Biochemist: The target is the hemocin immunity protein from Haemophilus.

Target sequence: MEKGILGPHEGKELELMLRGEKQVALFNQELGIPDAFLPYLELGMLHSKTVQRHVNDVCLTDFIVYLPQSLALAEQMEVLLPASTVNGFDPKVEREIGRILGYREKDIDYYIQHFQDNLEKYRQQYS

Starting minibinder sequence: MRRTPREEAALLAKFSERFIQQQIRFLRVTLGVSLERILEILAEAAEEVGPSEDPEQRRADVAAAIERRFGND

Predicted complex (target, then binder):
């Protein structure tokens, strides 16, 4: 079975970052940065950037949490997040985001296909 | 001591990264679903599964309930 995993770092983002196995984590305003991250941000062991933009009168805020040595990846994420759009879903942008988050290519592939396959169902269910 | 729907959703999805984030954003931006309604959907999934003494099993069951509500209902 070569099936990917949706949310492959779910529940272990901080652990992976502290081990140096994950360079960048991404959180949104809707759910917030997990409380466990706060001491490390306070101590400067992890850094964060905030990206804010408006789309269709919705204010979107995202939090990029990164290892200090990985600033270049965090800066790439700052550019990619405004380019990420659910209306015109761009697989190339989503793949770049997934790579920065440290996902395996098969998990990125699975996420992209799963989301595209289900867009119409989501629209019909939540109209 | 009950959590608000927002607090319940936060507990369920606080470790979710790209997949759940994109589904929330699709509902908010593309379909115009309110944040409160989205948080209710997440909380309903958590409530459907209910409490459990096995945290890993509960997380798996809640994740499955979320996916059903987002994509396959």
């Amino acid at each position: 079975m070569e099936k990917g995993i949706l949310g492959p770092h779910e529940g272990k983002e901080l652990e992976l970052m502290l081990r140096g196995e994950k360079q960048v984590a991404l959180f949104n305003q809707e759910l917030g940065i997990p409380d466990a991250f706060l001491p490390y941000l306070e101590l400067g062991m992890l850094h964060s950037k905030t990206v804010q933009r408006h789309v269709n009168d919705v204010c979107l805020t995202d939090f990029i949490v990164y290892l200090p040595q990985s600033l270049a990846l965090a800066e790439q994420m700052e550019v990619l997040l405004p380019a990420s759009t659910v209306n015109g879903f761009d697989p190339k942008v989503e793949r770049e985001i997934g790579r920065i988050l440290g996902y395996r290519e098969k998990d990125i592939d699975y996420y992209i296909q799963h989301f595209q396959d289900n867009l119409e169902k989501y629209r019909q269910q939540y109209s | 001591m009950r959590r608000t729907p927002r607090e319940e959703a936060a507990l369920l999805a606080k470790f979710s990264e790209r997949f759940i984030q994109q589904q929330i954003r699709f509902l908010r931006v593309t379909l115009g679903v309110s944040l409160e309604r989205i948080l209710e959907i997440l909380a309903e999934a958590a409530e459907e599964v209910g409490p459990s003494e096995d945290p890993e099993q509960r997380r798996a069951d809640v994740a499955a309930a979320i996916e059903r509500r987002f994509g396959n209902d």

Structural biologist: All structures and binding changes here are computational predictions, not laboratory measurements.

Biochemist: What does the binder mutation L11A do?

Structural biologist: L11, in helix 1, has no consistent target contact. The mutation is predicted to be neutral and is not kept. Alanine makes no steady contact either, which probably explains the tolerance.

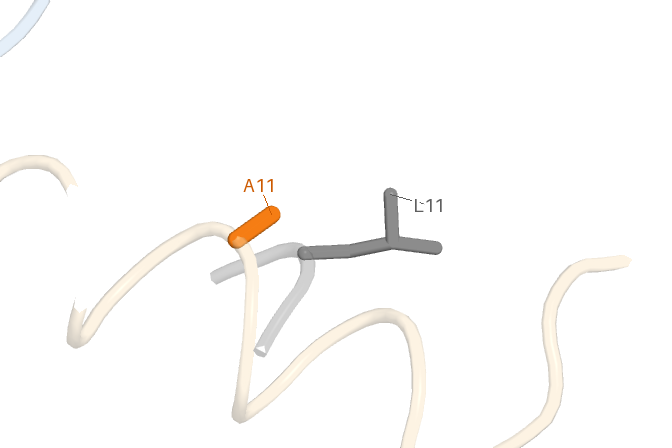
L11A, with the old side chain gray and the new orange; target residues, blue in close-ups, are too distant to appear. The close-ups each come from a single predicted structure, whose polar contacts are dashed; the text goes by what most predictions agree on, which may be fewer bonds.

Biochemist: And F15L+Q23V+T30Q?

Structural biologist: Loop residue F15 rests against target E10. In helix 2, Q23 grazes target F115 and Y122, and T30 hydrogen-bonds to target N87. The combination is predicted to be neutral, so the start remains the working design. L15 adds target P34 and V23 packs against F115, but Q30 loses the hydrogen bond. Gains and losses may cancel.

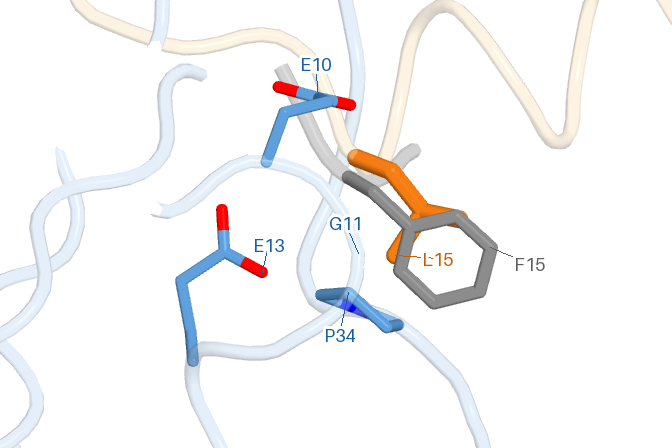
F15L with target E10, G11, E13 and P34.

Biochemist: What about S16L+I24T+R25A?

Structural biologist: S16, in the loop, touches target E10. In helix 2, I24 meets target E30 and L31, while R25 forms salt bridges with target E30 and D62. This trial is predicted to be deleterious, with no reliable placement of the binder. Alanine cannot pair with those acids, a plausible cause, though the mutations are not separated.

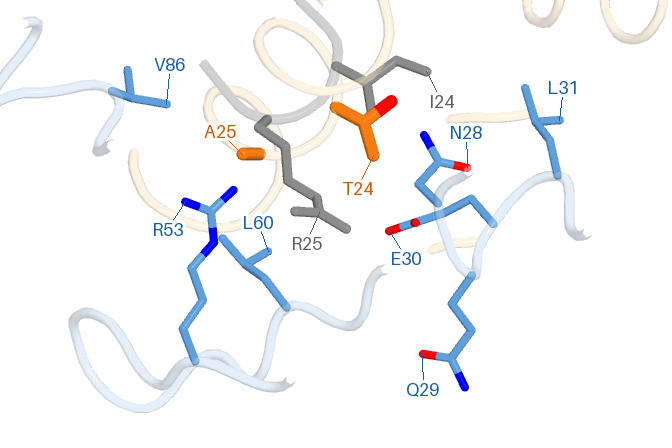
R25A and I24T with target E30, L31, R53 and L60.

Biochemist: How does Q23E+F26N+V29I fare?

Structural biologist: Along helix 2, Q23 skims target F115 and Y122, F26 packs among target V86, F115, L119 and Y122, and V29 meets target V55, L60 and V86. The set is predicted to be deleterious. The new contacts are uncertain, but polar asparagine seems poorly suited to the phenylalanine's hydrophobic surroundings.

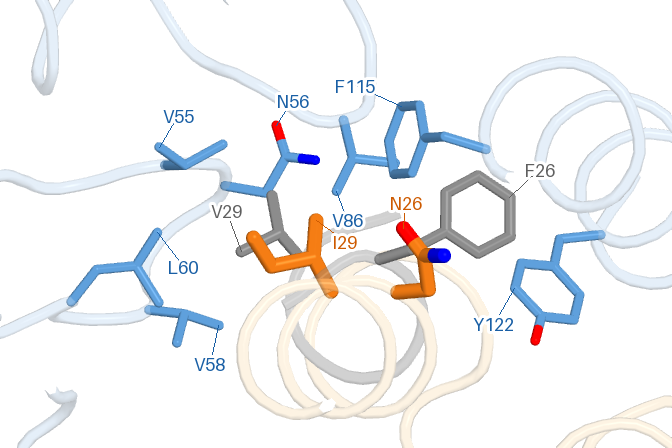
V29I and F26N with target V55, L60, V86, F115 and Y122.

Biochemist: And R18P alone?

Structural biologist: R18, at the start of helix 2, forms a salt bridge with target E94 and lies against target I97, Y103 and Y111. Proline is predicted to be deleterious, leaving no dependable binding mode. It lacks arginine's charge and reach, and probably cannot replace those interactions.

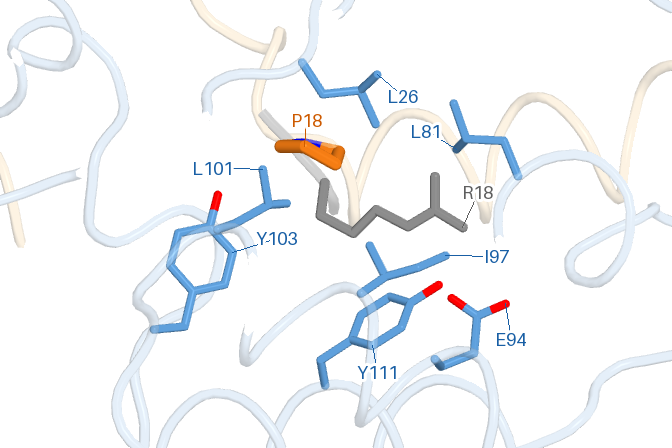
R18P with target E94, I97, Y103 and Y111.

Biochemist: What happens with F26N+F70Y+N72L?

Structural biologist: F26 occupies its hydrophobic patch, F70 in helix 4 touches target Y122, and loop residue N72 has no steady partner. Together the mutations are predicted to be deleterious, and the complex is uncertain. F26N is again a suspect, but again has company.

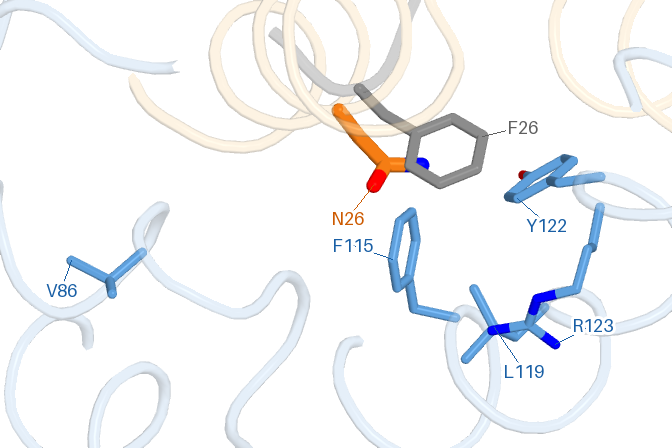
F26N with target V86, F115, L119 and Y122.

Biochemist: Does R69A matter?

Structural biologist: R69, in helix 4, only brushes target Y126. Its replacement is predicted to be neutral and is not adopted. Alanine loses that marginal contact, which apparently contributes little.

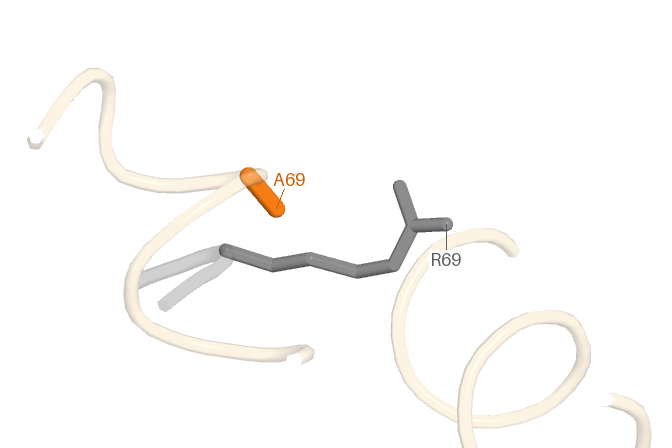
R69A, with the old binder overlaid on the new pose and no target residue near enough to draw.

Biochemist: What about Q23V+T30Q+A60R?

Structural biologist: Q23 lightly touches target F115 and Y122, T30 hydrogen-bonds to target N87, and A60 in helix 4 has no steady contact. This trial is predicted to be beneficial and becomes the working design. V23 packs against both aromatic rings, Q30 grazes target N56, and R60 has no consistent partner. Binder F70 also gains contacts with target Y122 and Y126. Better hydrophobic packing may help, though trial 2 includes Q23V and T30Q without a gain.

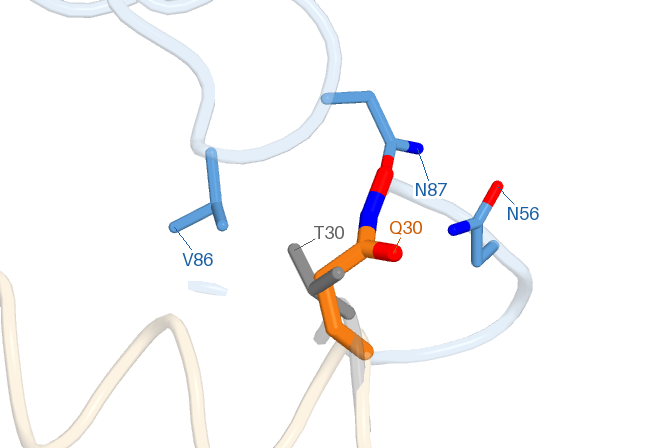
T30Q with target N56, V86 and N87.

Biochemist: From there, what does L27S do?

Structural biologist: L27, in helix 2, leans on target Y126. Serine is predicted to be deleterious, with no trustworthy docking. A small polar side chain probably cannot cover the ring as leucine does.

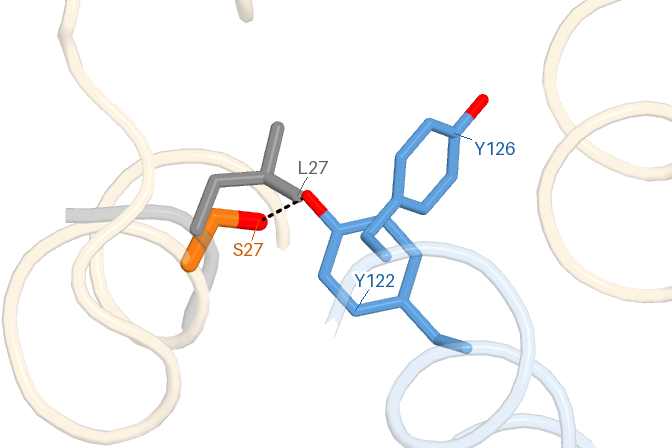
L27S with target Y122 and Y126.

Biochemist: And E67D?

Structural biologist: E67, in helix 4, sits near the like charge of target E10. Shortening it is predicted to be neutral, so glutamate stays. Aspartate keeps the charge and just reaches target L6 and H114, suggesting that exact length matters little.

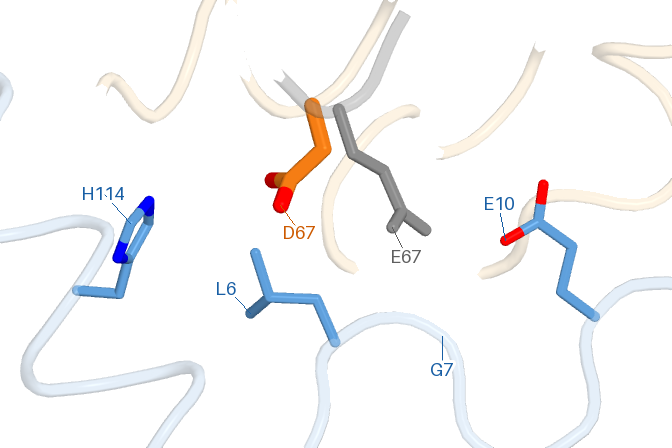
E67D with target L6, G7, E10 and H114.

Biochemist: How about Q22L+R28L+N72Y?

Structural biologist: In helix 2, Q22 hydrogen-bonds to target E94 and R28 forms a salt bridge with target E30. N72 skims target H114, N118 and K121. The trio is predicted to be deleterious. No reliable arrangement emerges, but neither leucine could preserve those polar interactions, which may explain it.

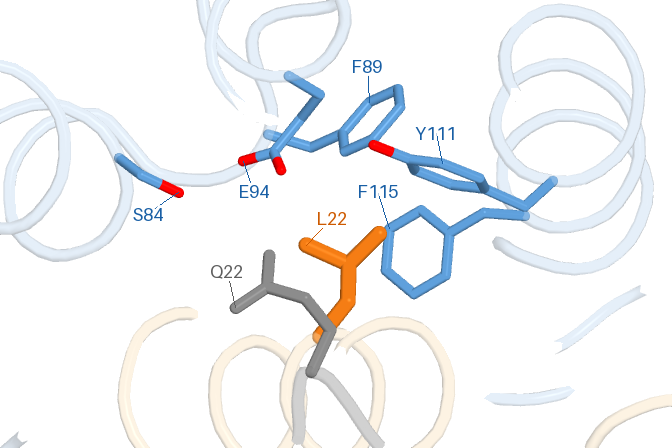
Q22L with target E94, Y111 and F115.

Biochemist: What comes of F15Y+V23L+I24Y?

Structural biologist: F15 contacts target E10 and G11, V23 target F115 and Y122, and I24 target E30 and L31. These larger replacements are predicted to be deleterious. Y15 makes a backbone hydrogen bond with G11, L23 keeps both partners, and Y24 hydrogen-bonds to E30. However, binder Q21 loses its hydrogen bond to the backbone of target L26, so the added bulk may displace useful neighbors.

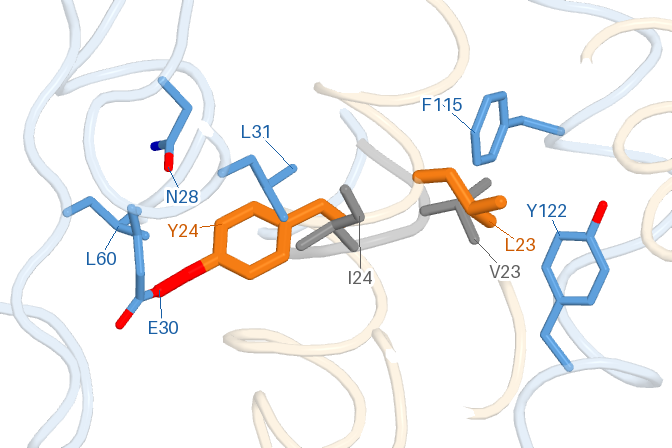
I24Y and V23L with target E30, L31, F115 and Y122.

Biochemist: And F15L by itself?

Structural biologist: F15 lies against target E10 and G11. Leucine is predicted to be beneficial and joins the working design. It retains E10, while binder S16 gains hydrogen bonds to target E10 and E13, and binder E17 moves away from E13's like charge, though it loses a salt bridge to target K22. A smaller residue may let the loop settle better. This design differs from trial 2 only by A60R, suggesting that arginine helps too.

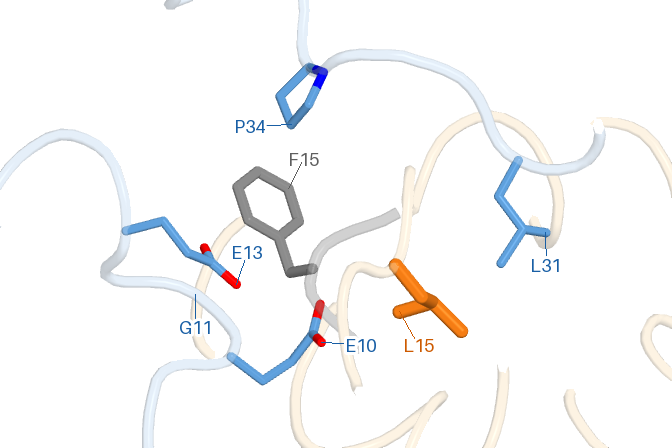
F15L with target E10, G11, E13, L31 and P34.

Biochemist: What does R18V do?

Structural biologist: R18 pairs with target E94 and packs against target I97 and Y111. Valine is predicted to be strongly deleterious, with no convincing bound arrangement. As with proline, a short uncharged side chain seems unable to serve this site.

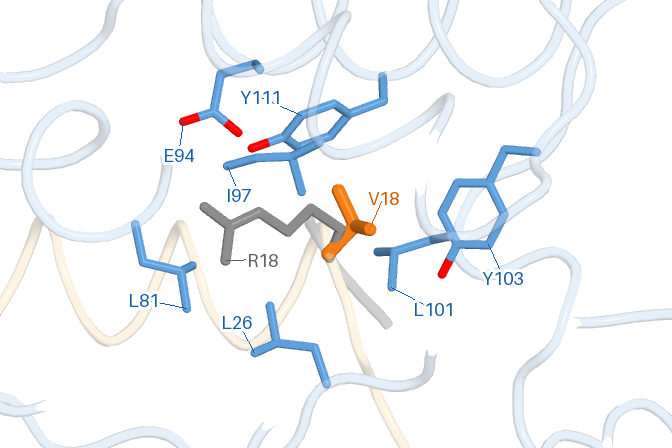
R18V with target E94, I97, Y103 and Y111.

Biochemist: And R25T+L31Y+L42F?

Structural biologist: R25 bridges target E30 and D62. The binder's L31, in helix 2, contacts target Y122 and R123, while L42 in helix 3 grazes the target's L31. The combination is predicted to be strongly deleterious, and its geometry is uncertain. Losing R25's salt bridges would fit trial 3, though the bulkier aromatics could also contribute.

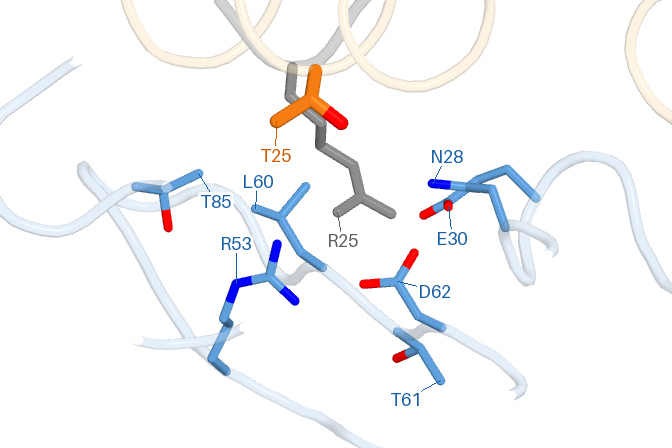
R25T with target E30, R53, L60, T61 and D62.

Biochemist: What about L15F+Q22R+V23E?

Structural biologist: L15 touches target E10, Q22 hydrogen-bonds to target E94, and V23 sits against target F115 and Y122. This trial is predicted to be strongly deleterious, without a dependable model of the complex. Glutamate may suit the aromatic patch poorly, arginine may crowd its site, and L15F undoes an earlier gain.

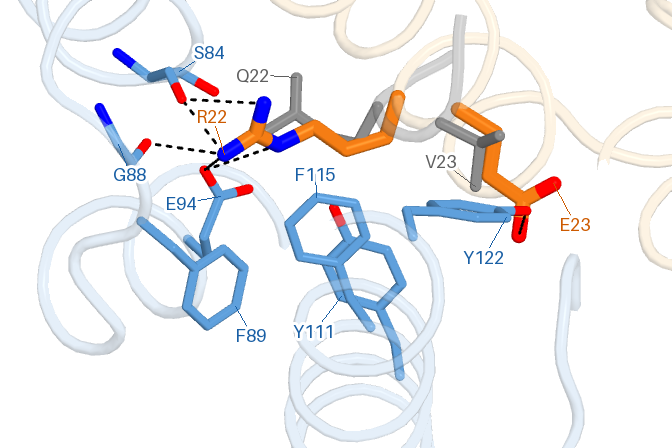
Q22R and V23E with target E94, Y111, F115 and Y122.

Biochemist: How does L15P fare?

Structural biologist: L15 rests on target E10. Proline is predicted to be beneficial and is carried forward. It packs against target L31 instead, while binder A63 picks up E10. Proline restricts the backbone and may hold this loop in a favorable shape.

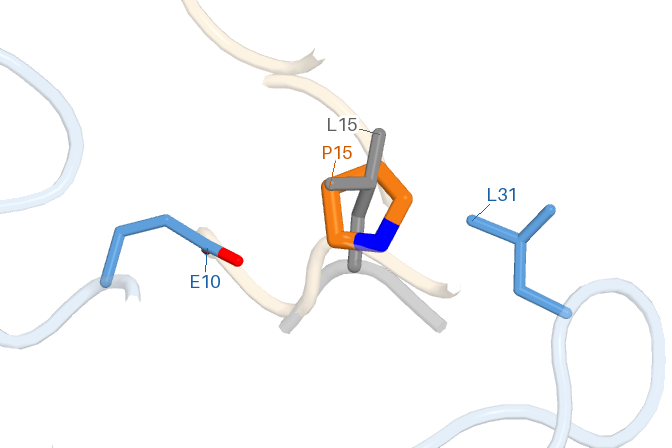
L15P with target E10 and L31.

Biochemist: And P15E+I24T+R28L?

Structural biologist: P15 and I24 both touch target L31, I24 also meets target E30, and R28 forms a salt bridge with E30. The set is predicted to be strongly deleterious. The binder cannot be placed reliably, and lost loop rigidity, hydrophobic packing or charge pairing could each be responsible.

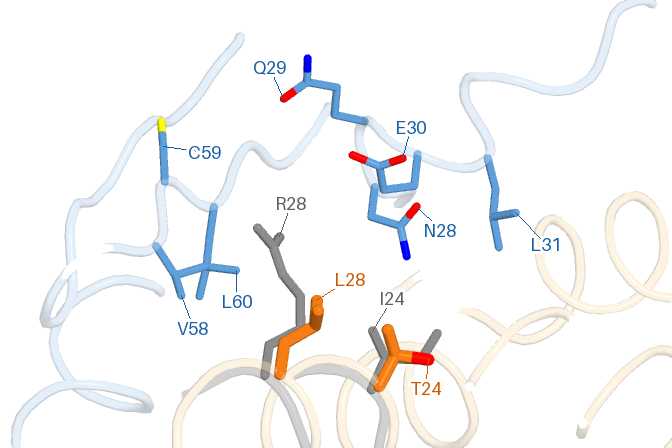
R28L and I24T with target E30, L31 and L60.

Biochemist: What does L12V do?

Structural biologist: L12, in helix 1, makes only glancing contact with target L31. Valine is predicted to be deleterious. It has no steady partner, and distant binder residues F70 and G71 lose contacts with target Y122 and K121, respectively. The local contacts do not explain this result.

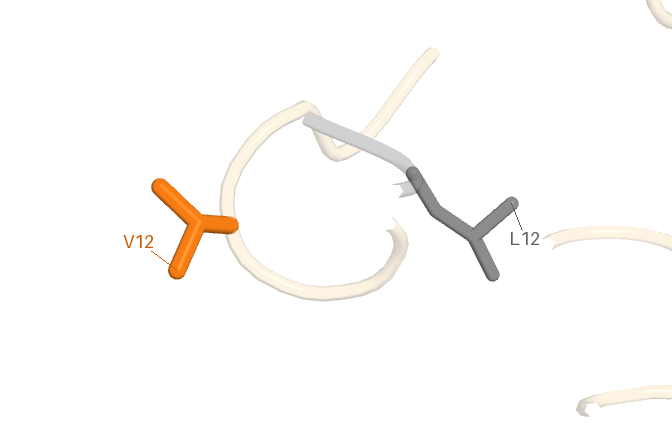
L12V, with the old binder overlaid on the new pose and no target residue near enough to draw.

Biochemist: Which design ranks highest overall?

Structural biologist: The working design from trial 17, carrying F15P+Q23V+T30Q+A60R, is predicted to bind far better than the start, with a confidently modelled interface.

Its sequence: MRRTPREEAALLAKPSERFIQQVIRFLRVQLGVSLERILEILAEAAEEVGPSEDPEQRRRDVAAAIERRFGND

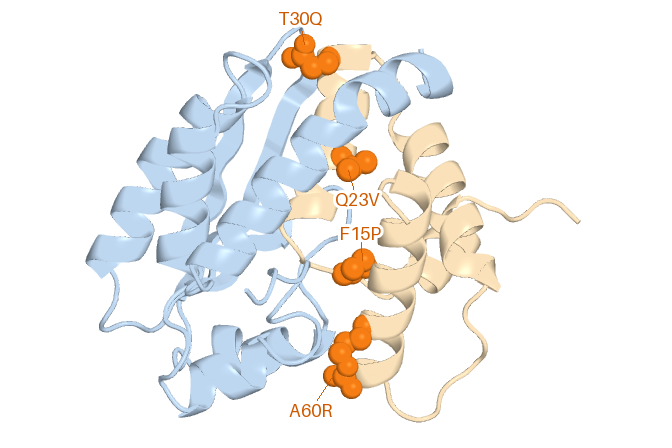
The final complex, with the target pale blue, the binder pale orange and side chains differing from the start as orange spheres.

Biochemist: So what does this target want from a binder?

Structural biologist: The predictions favor a helix 2 that combines charge pairing with hydrophobic packing. Binder R18 and Q22 offer a long positive side chain and a hydrogen-bond donor to target E94. Binder R25 pairs with target E30 and D62, and binder R28 with E30. Nonpolar binder residues F19, V23, F26, L27 and L31 cover the target's aromatic surface of Y111, F115, Y122 and Y126. Single mutations support R18 and L27, while evidence for the others comes from combined mutations or contacts alone.

Outside that helix, the predictions favor proline over leucine, and leucine over phenylalanine, at binder position 15. They also favor keeping L12 and R60, which touches target E10 in the final model. They disfavor shortening the interface arginines of helix 2, putting polar residues against the aromatic surface, and enlarging positions 15, 23 and 24 together, even when that creates new contacts.